Single-residue edits to a nanobody modelled against a Solimonas PqqD family protein

An asparagine marks the site considered here on the PqqD family protein from Solimonas. It lies in a short loop between a strand and a helix, and nearby helices present a series of acidic side chains interspersed with hydrophobic ones. All structures and binding effects below are model predictions, and experiments might show something different.

Target sequence: MNASPQTPAFKASLAKGVTLTRIEGKSVLFSTRTGESYGLNDIGAEMLAKLFAADSLQAAKQIGAEYNAPEAEIHQDLAELVGELAGLKLVEVRK

Starting nanobody (VHH) sequence: QVQLVESGGGLVQAGGSLRLSCAASGRKFRRKLMGWFRQAPGKEREIVGAITLSGVRTYYADSVRGRVTISRDYAQNTVYLQMNSLKPEDTAVYYCAAARDSDPDRVYDEGYYDYWGQGTQVTVSS

Predicted complex (target, then binder):
């Protein structure tokens, strides 16, 4: 399939010192290293949950089916979200 | 092709609230950065706020900080701007905009956004 023609599957996990909790119906990432908090909307939280539970290709397949969207586009969104969070030192990426 | 359509504008008394909506036709998940800009008569268009796909980063202009909240609904492919404690100086045409990337150094640059709505008028009476 075309879930990721150019990008290999990847995995991710929370970085050390980072927690993900639910506050008032919203998922929040907190870094003890920086003291910063970051809110995630529902799609951001779902992407991380599915990515943490499996890998980027499986997460893209599940989310693509849920939203009736192309898996390759979802996979790109996952990669970009994880890149953003890794740049903030909130997650770690593994191949 | 993506089209952005704003709604929710209108006349409101100072101190009041409005919620603007921006529906994107076409792709439901491709917009990494969605933003709201405004342009008052005789002024340059300026950012009001922006939000990334996941909501992990939100950005607000200082002039509206604490009075506005930007949010988005991935399933509906819609972005919202909740405006409270409105002032006459908030009177402007409000534009929805979208960019493919979410470079934090470019969020405030209107040239970074490649899709724009037609705008919706907000008028705040004193």
């Amino acid at each position: 399939m075309n879930a990721s023609p150019q990008t290999p599957a990847f995995k991710a996990s929370l970085a050390k010192g980072v927690t993900l909790t639910r506050i008032e119906g919203k998922s929040v990432l907190f870094s003890t290293r920086t003291g910063e908090s970051y809110g995630l909307n529902d799609i951001g939280a779902e992407m991380l949950a599915k990515l943490f539970a499996a890998d980027s290709l499986q997460a893209a397949k599940q989310i693509g089916a849920e939203y009736n969207a192309p898996e390759a586009e979802i996979h790109q969104d996952l990669a970009e979200l994880v890149g953003e969070l890794a740049g903030l030192k909130l997650v770690e990426v593994r191949k | 092709q993506v089209q952005l359509v704003e709604s929710g504008g209108g006349l409101v008394q100072a101190g009041g609230s409005l919620r603007l909506s921006c529906a994107a036709s076409g792709r439901k998940f491709r917009r990494k950065l969605m933003g709201w800009f405004r342009q008052a008569p005789g002024k340059e268009r300026e950012i009001v706020g922006a939000i990334t796909l996941s909501g992990v980063r939100t950005y607000y202009a200082d002039s509206v900080r604490g009075r506005v909240t930007i949010s988005r609904d991935y399933a509906q492919n819609t972005v919202y701007l909740q405006m409270n404690s409105l002032k006459p100086e908030d009177t402007a045409v409000y534009y929805c905009a979208a960019a493919r990337d979410s470079d934090p150094d470019r969020v405030y640059d209107e040239g970074y956004y490649d899709y724009w709505g037609q705008g919706t008028q907000v008028t705040v009476s004193s």

Residues are numbered sequentially along each chain, with no antibody numbering scheme. In the starting complex, the asparagine, target N41, hydrogen-bonds with L53 and S54 of the binder's CDR2. In the same loop, T52 rests against target E84, R57 against target L88, and V56 against target Y38, L40, E84 and L85, while the V56 backbone pairs with that of target G39. In CDR1, K32 forms a salt bridge with target E80. The binder's framework also takes part, with Y74 and A75 both meeting target Y67. Each variant is made from, and compared with, the best design so far, called the parent sequence.

(1) Variant R30K is predicted to enhance affinity. In CDR1, R30 only grazes target D77, and the lysine that replaces it makes no lasting contact. The differences appear in its neighbours: binder R27 now lies against target P70 and E73, and binder R31 against target D77, while binder K32 loses its packing with target E80. Because the edit preserves the positive charge, the benefit may come from CDR1 settling differently along the acidic helix. R30K is carried forward.

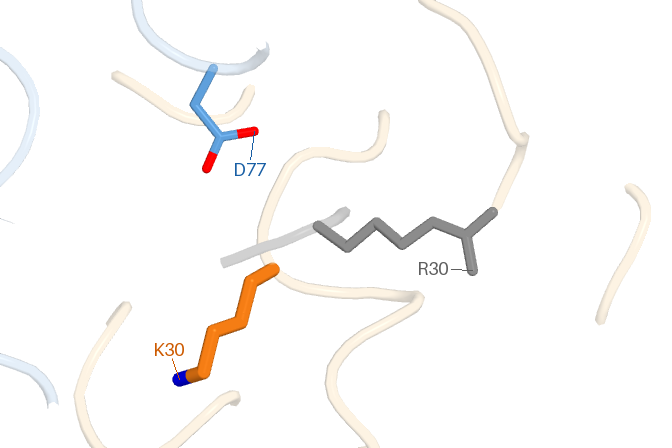
The R30K edit near target D77, with the old side chain in gray, the new one in orange and the target in blue. Here and below, any dashes link polar atoms that lie close in one sampled model; the text goes by what most predictions agree on, which may be fewer bonds.

(2) Under the S102A edit, interaction with the target is expected to be disfavoured. In the parent sequence, S102 of CDR3 hydrogen-bonds to target E80. Alanine lacks the hydroxyl needed to donate that bond to a carboxylate, and it holds no stable contact. The binder shifts on the target, separating its R31 from target D77 and its L53 from target M47, which suggests that this small polar contact helps to position the other loops. The edit is dropped.

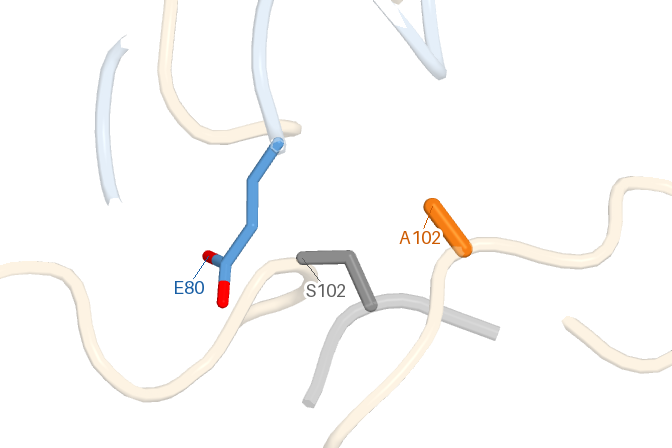
The S102A edit, shown with target E80.

(3) K32Y is likely a large setback for predicted binding. In the current parent sequence, this CDR1 lysine no longer has a persistent contact with the target, yet with tyrosine in its place the binder cannot be placed reliably. Direct contacts do not explain the result. Losing a positive charge near an acidic surface, or fitting a bulky ring among the binder's loops, could be responsible. K32 stays.

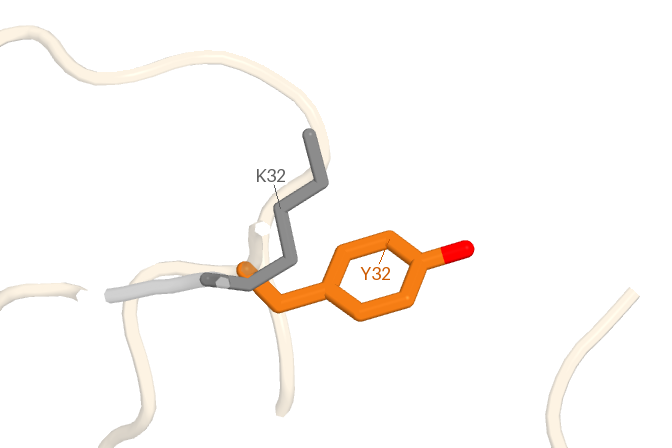
The K32Y edit, with no target residue close enough to be drawn.

(4) Modelled binding by the G55N variant trails far behind that of the parent sequence. G55 sits in CDR2 and brushes target G39 and N41, and the asparagine variant yields no dependable complex. Glycine takes up minimal room and allows backbone angles that are costly for most residues. Either property may help the loop approach the target's backbone, and the glycine is kept.

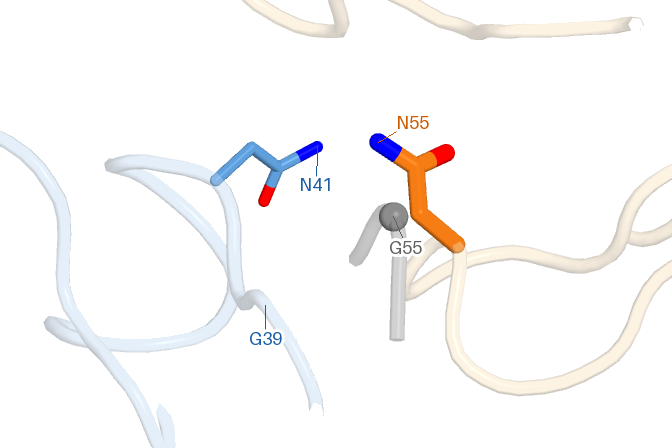
The G55N edit beside target G39 and N41.

(5) After G55K, computed binding is much worse than that of the parent sequence. The glycine's light contact with target G39 and N41 again gives way to a complex with no well-defined arrangement. A neutral amide and a long, positively charged side chain both fare badly here, so the constraint is more plausibly space or loop shape than charge. The parent sequence is unchanged.

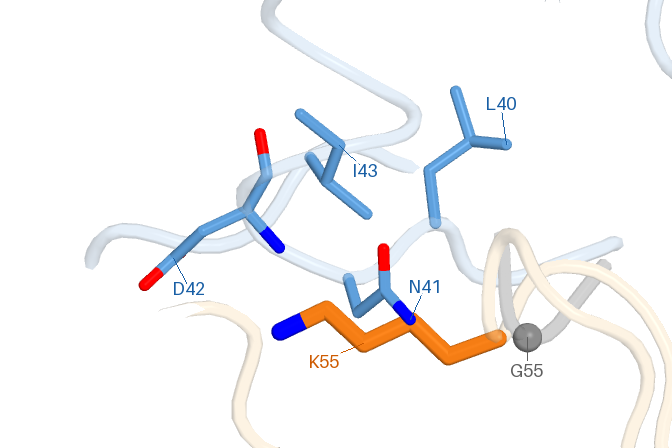
The G55K variant laid onto the parent sequence's pose, with target L40, N41, D42 and I43.

(6) For V56F, the prediction is that binding deteriorates sharply. V56 of CDR2 nestles among target Y38, L40, E84 and L85, in a largely hydrophobic patch where the strand meets a helix. Phenylalanine is also hydrophobic, but the variant finds no convincing position on the target. The patch probably has room for a compact branched side chain and too little for an aromatic ring. Valine is retained.

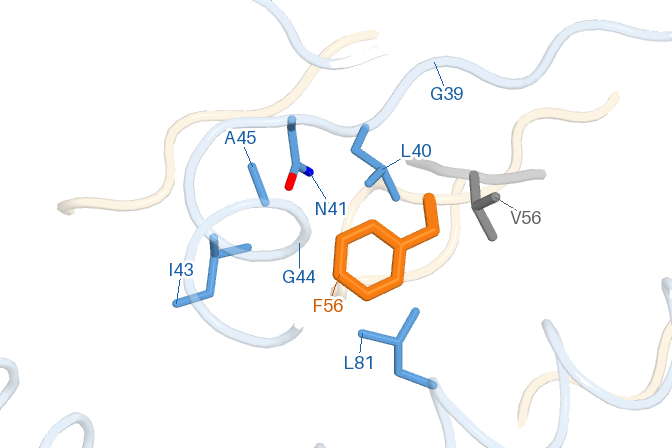
The V56F variant laid onto the parent sequence's pose, with target residues including G39, L40, N41, G44 and L81.

(7) Variant Y59R is predicted to lower affinity. Neither tyrosine nor arginine at this CDR2 position engages the target consistently. Elsewhere, binder K32 gains salt bridges with target D77 and E80, while binder R27 leaves target P70 and binder R31 stops packing against target D77. The contacts do not show how the edit causes this exchange, but they illustrate that new salt bridges need not improve an interface as a whole. The edit is not kept.

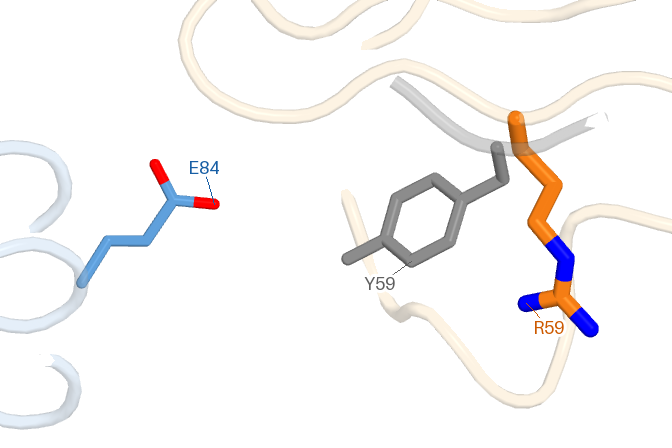
The Y59R edit, shown with target E84.

(8) With L53T, interaction with the target is expected to be strongly disfavoured. L53 of CDR2 makes a backbone hydrogen bond to target N41 and leans against target M47 and D77. No trustworthy complex emerges with threonine. Being shorter, more polar and branched next to the backbone, threonine may fail to cover the same surface or may distort the segment that meets N41. Leucine remains.

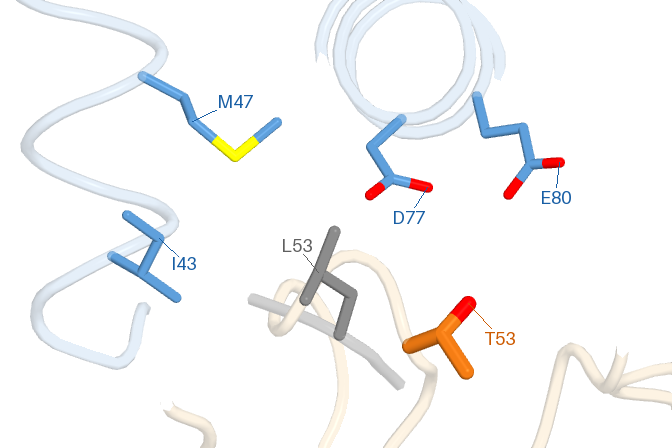
The L53T edit among target I43, M47, D77 and E80.

(9) R106Y is likely a large improvement in predicted binding. This CDR3 position has no sustained contact with the target before or after the edit, so the effect appears to be indirect. Binder R27 gains a salt bridge with target D77, and binder R31 gains both a salt bridge with target E73 and a hydrogen bond to its backbone. Packing is lost between binder R27 and target P70, and between binder L53 and target M47. The tyrosine may alter how the loops support one another, bringing the CDR1 arginines into better register with the acidic helix, although the contacts do not establish this. R106Y joins R30K in the parent sequence.

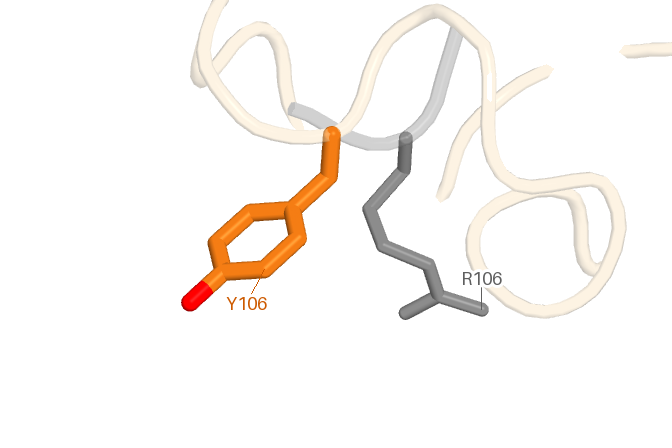
The R106Y edit, with no target residue close enough to be drawn.

(10) Modelled binding by the S102A variant, now made alongside Y106, falls far short of that of the parent sequence. Binder S102 still hydrogen-bonds to target E80 before the edit, and without its hydroxyl the complex can no longer be modelled with confidence. The added CDR1 salt bridges apparently do not make this CDR3 contact dispensable. Serine is kept.

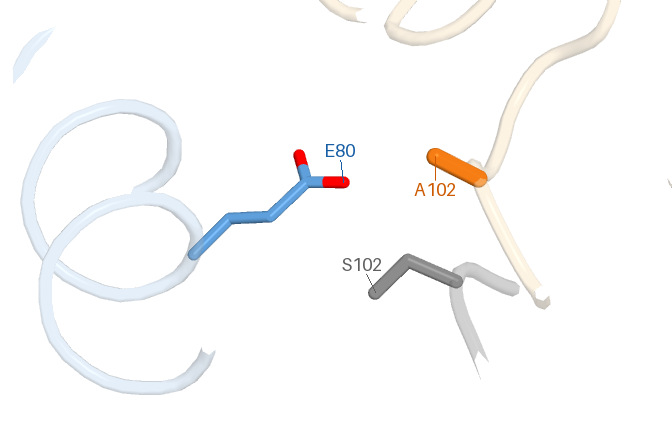
The S102A edit in the Y106 background, shown with target E80.

(11) After R27W, computed binding is far weaker than that of the parent sequence. R27 of CDR1 lies along target E73 and forms a salt bridge with target D77. Tryptophan packs against target P70 and E73 but has no charge to offer D77. Binder R31 also loses its hydrogen bonds to target Q76 and the E73 backbone. New packing, by binder K32 on target D77 and E80 and by binder S54 on target L81, does not compensate. This part of the site seems to reward charge pairing and hydrogen bonding above aromatic bulk, and R27 stays.

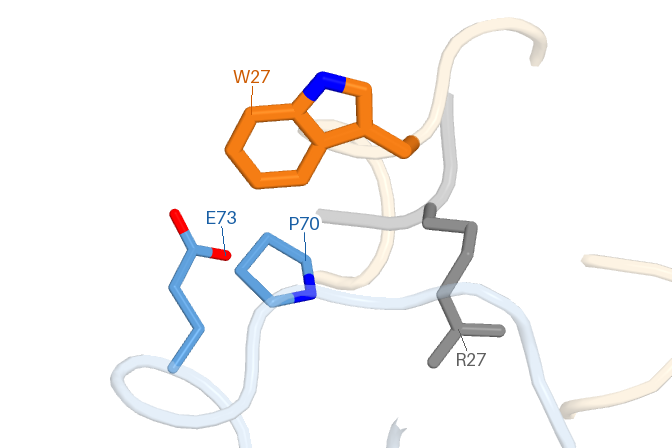
The R27W edit with target P70 and E73, the parent binder laid onto the variant's pose.

(12) For T52K, binding is predicted to deteriorate markedly. T52 of CDR2 both packs against target E84 and hydrogen-bonds to it. Lysine forms a salt bridge with the same glutamate, but the binder moves. Its R27 trades a salt bridge with target D77 for one with E73, and its R31 loses packing with target Q76, while binder L53 and R72 pick up contacts with target I43 and N41, respectively. The charge is complementary, but the longer side chain probably cannot be accommodated without displacing the rest of the interface. The edit is discarded.

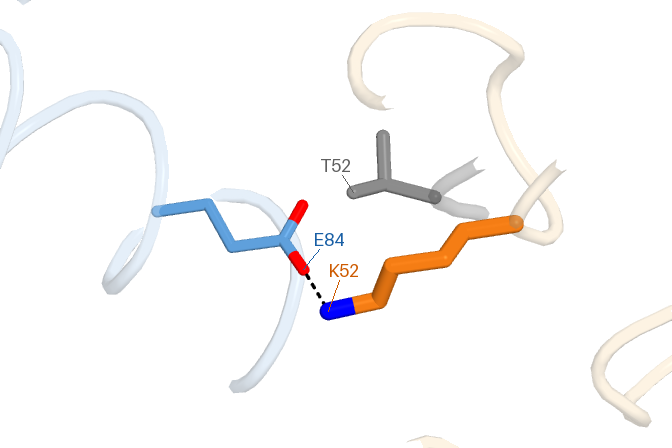
The T52K edit beside target E84.

(13) Variant T52G is predicted to lower affinity greatly. Glycine gives up both the hydrogen bond and the packing with target E84. The losses extend to CDR1, where R27 parts from target E73 and D77, and R31 from the backbone of target E73. Taken with the lysine variant, this suggests that position 52 suits a short hydrogen-bonding side chain that just spans the gap to E84. Threonine is retained.

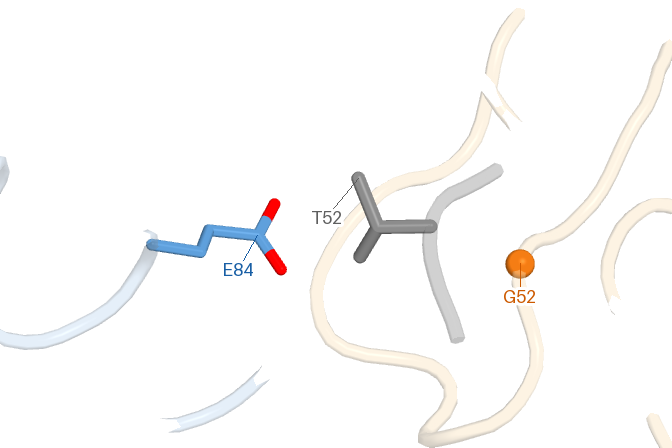
The T52G edit beside target E84.

(14) Under the S102T edit, interaction with the target is expected to be heavily disfavoured. Threonine keeps a hydroxyl, yet it does not reproduce the serine's hydrogen bond to target E80 or make any other stable contact. Binder R27 switches its salt bridge from target D77 to E73, and binder R31 loses its bond to the E73 backbone. The extra methyl group may turn the hydroxyl away or crowd the loop, so the functional group alone seems insufficient. The parent sequence stands.

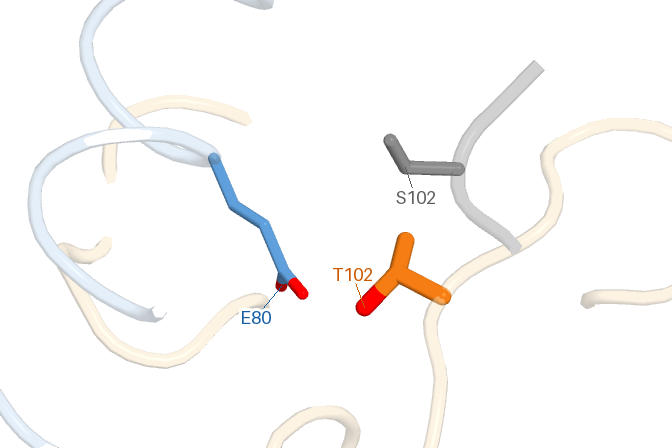
The S102T edit, shown with target E80.

(15) R31N is likely a major setback for modelled binding. In the parent sequence, R31 of CDR1 forms salt bridges with target E73 and D77, hydrogen-bonds to target Q76 and the E73 backbone, and lies along target Q76, D77 and E80. The short, neutral asparagine maintains none of this. The binder repositions, bringing its F29 against target I43 and I74 but separating its T52 from target E84 and its R27 from target D77. Arginine's reach and its charged guanidinium group probably allow it to engage successive turns of the helix at once. R31 is kept.

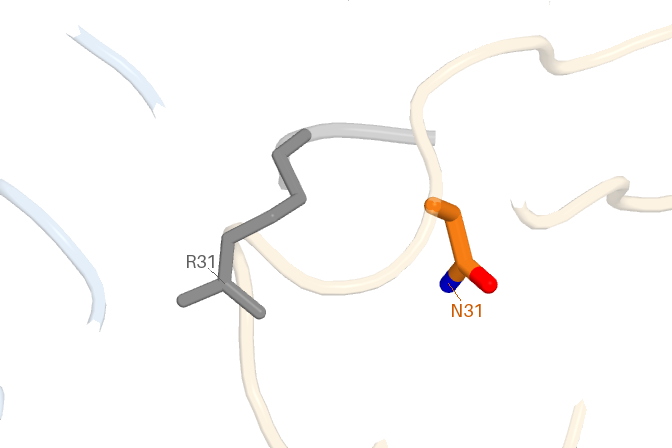
The R31N edit, with the parent binder laid onto the variant's pose and no target residue close enough to be drawn.

(16) Predicted binding by the V56F variant, this time in the Y106 background, lags far behind that of the parent sequence. Here V56 contacts target Y38, E84 and L85, and its backbone hydrogen-bonds to that of target G39. Phenylalanine again leaves the binder without a reliable placement. The same result in both backgrounds supports a local size limit, since a larger side chain could hold the two backbones apart. Valine stays.

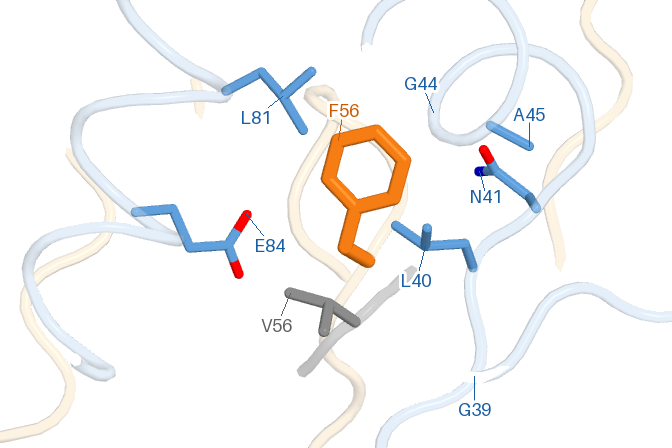
The V56F variant laid onto the pose of the Y106 parent sequence, with target residues including G39, L40, N41, L81 and E84.

(17) After R31H, computed binding is much poorer than that of the parent sequence. Histidine preserves none of the arginine's contacts with target E73, Q76, D77 and E80. The binder again shifts, with its F29 meeting target I43, its R27 moving from target D77 towards P70 and E73, and its T52 and S54 losing their hydrogen bonds to target E84. Histidine is shorter than arginine and mostly uncharged at neutral pH, so it probably shares asparagine's shortcomings. Neither variant separates the role of length from that of charge. The edit is dropped.

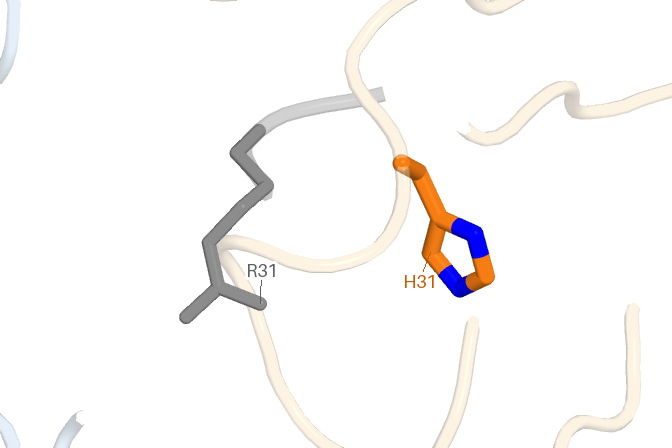
The R31H edit, with the parent binder laid onto the variant's pose and no target residue near enough to be drawn.

(18) For S102D, predicted binding deteriorates severely. The serine that hydrogen-bonds to target E80 becomes a carboxylate, and no credible complex is obtained. Aspartate normally cannot donate that bond and would probably be repelled by the glutamate. With alanine and threonine also disfavoured, the position appears to need a small, unbranched hydrogen-bond donor. Serine is retained.

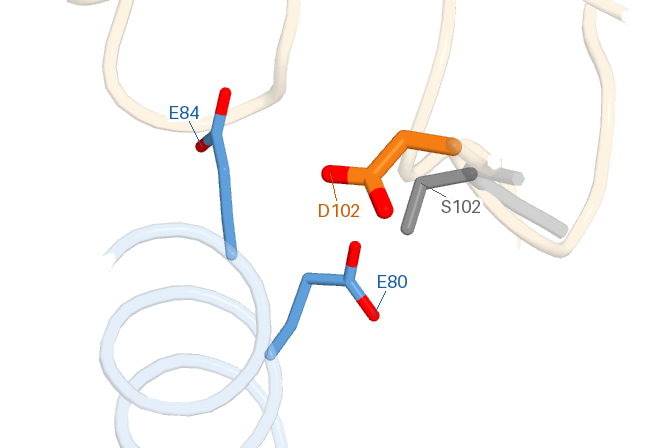
The S102D variant laid onto the parent sequence's pose, with target E80 and E84.

The best design overall is variant 9, which carries R30K and R106Y. It is predicted to bind far better than the starting nanobody, and its interface is modelled with confidence.

Final sequence: QVQLVESGGGLVQAGGSLRLSCAASGRKFKRKLMGWFRQAPGKEREIVGAITLSGVRTYYADSVRGRVTISRDYAQNTVYLQMNSLKPEDTAVYYCAAARDSDPDYVYDEGYYDYWGQGTQVTVSS

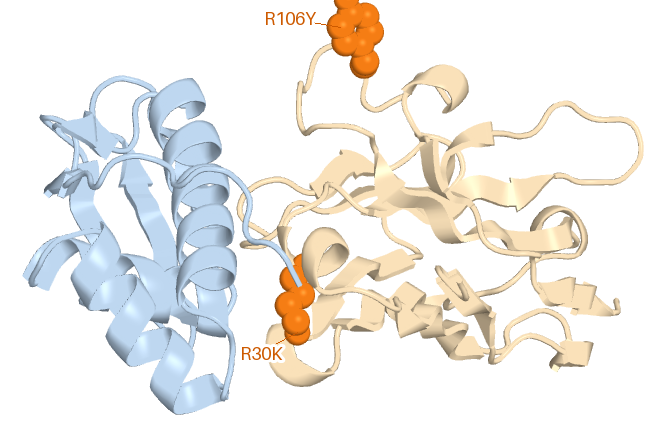
The whole final complex, with the target in pale blue, the binder in pale orange and the side chains changed by R30K and R106Y as orange spheres.

Against this target, the predictions favour a binder that pairs with the acidic helix while fitting closely to the backbone around target G39 and N41. Along the helix, they favour long, positively charged arginines at binder positions 27 and 31 for target E73 and D77, with R31 also reaching target Q76. Further along, they favour small hydroxyl side chains: binder S102 for target E80, and binder T52 for target E84. Near the strand and loop, the preferred CDR2 has leucine at 53, glycine at 55 and a compact hydrophobic valine at 56. Binder S54, R57, Y74 and A75 also carry contacts, with Y74 lying against target I43, M47 and Y67 and hydrogen-bonding to target D77, but no variant tests alternatives to them.

The predictions disfavour added bulk at binder positions 52, 55 and 56, smaller side chains at 52 and 53, loss of the positive residues at 27, 31 and 32, and alanine, threonine or aspartate at 102. An extra positive charge, as at 52 or 59, is no assured benefit despite the acidic surface. Both predicted gains, lysine at 30 and tyrosine at 106, come at positions with little or no direct contact, and both coincide with fuller engagement of the helix by the existing CDR1 arginines.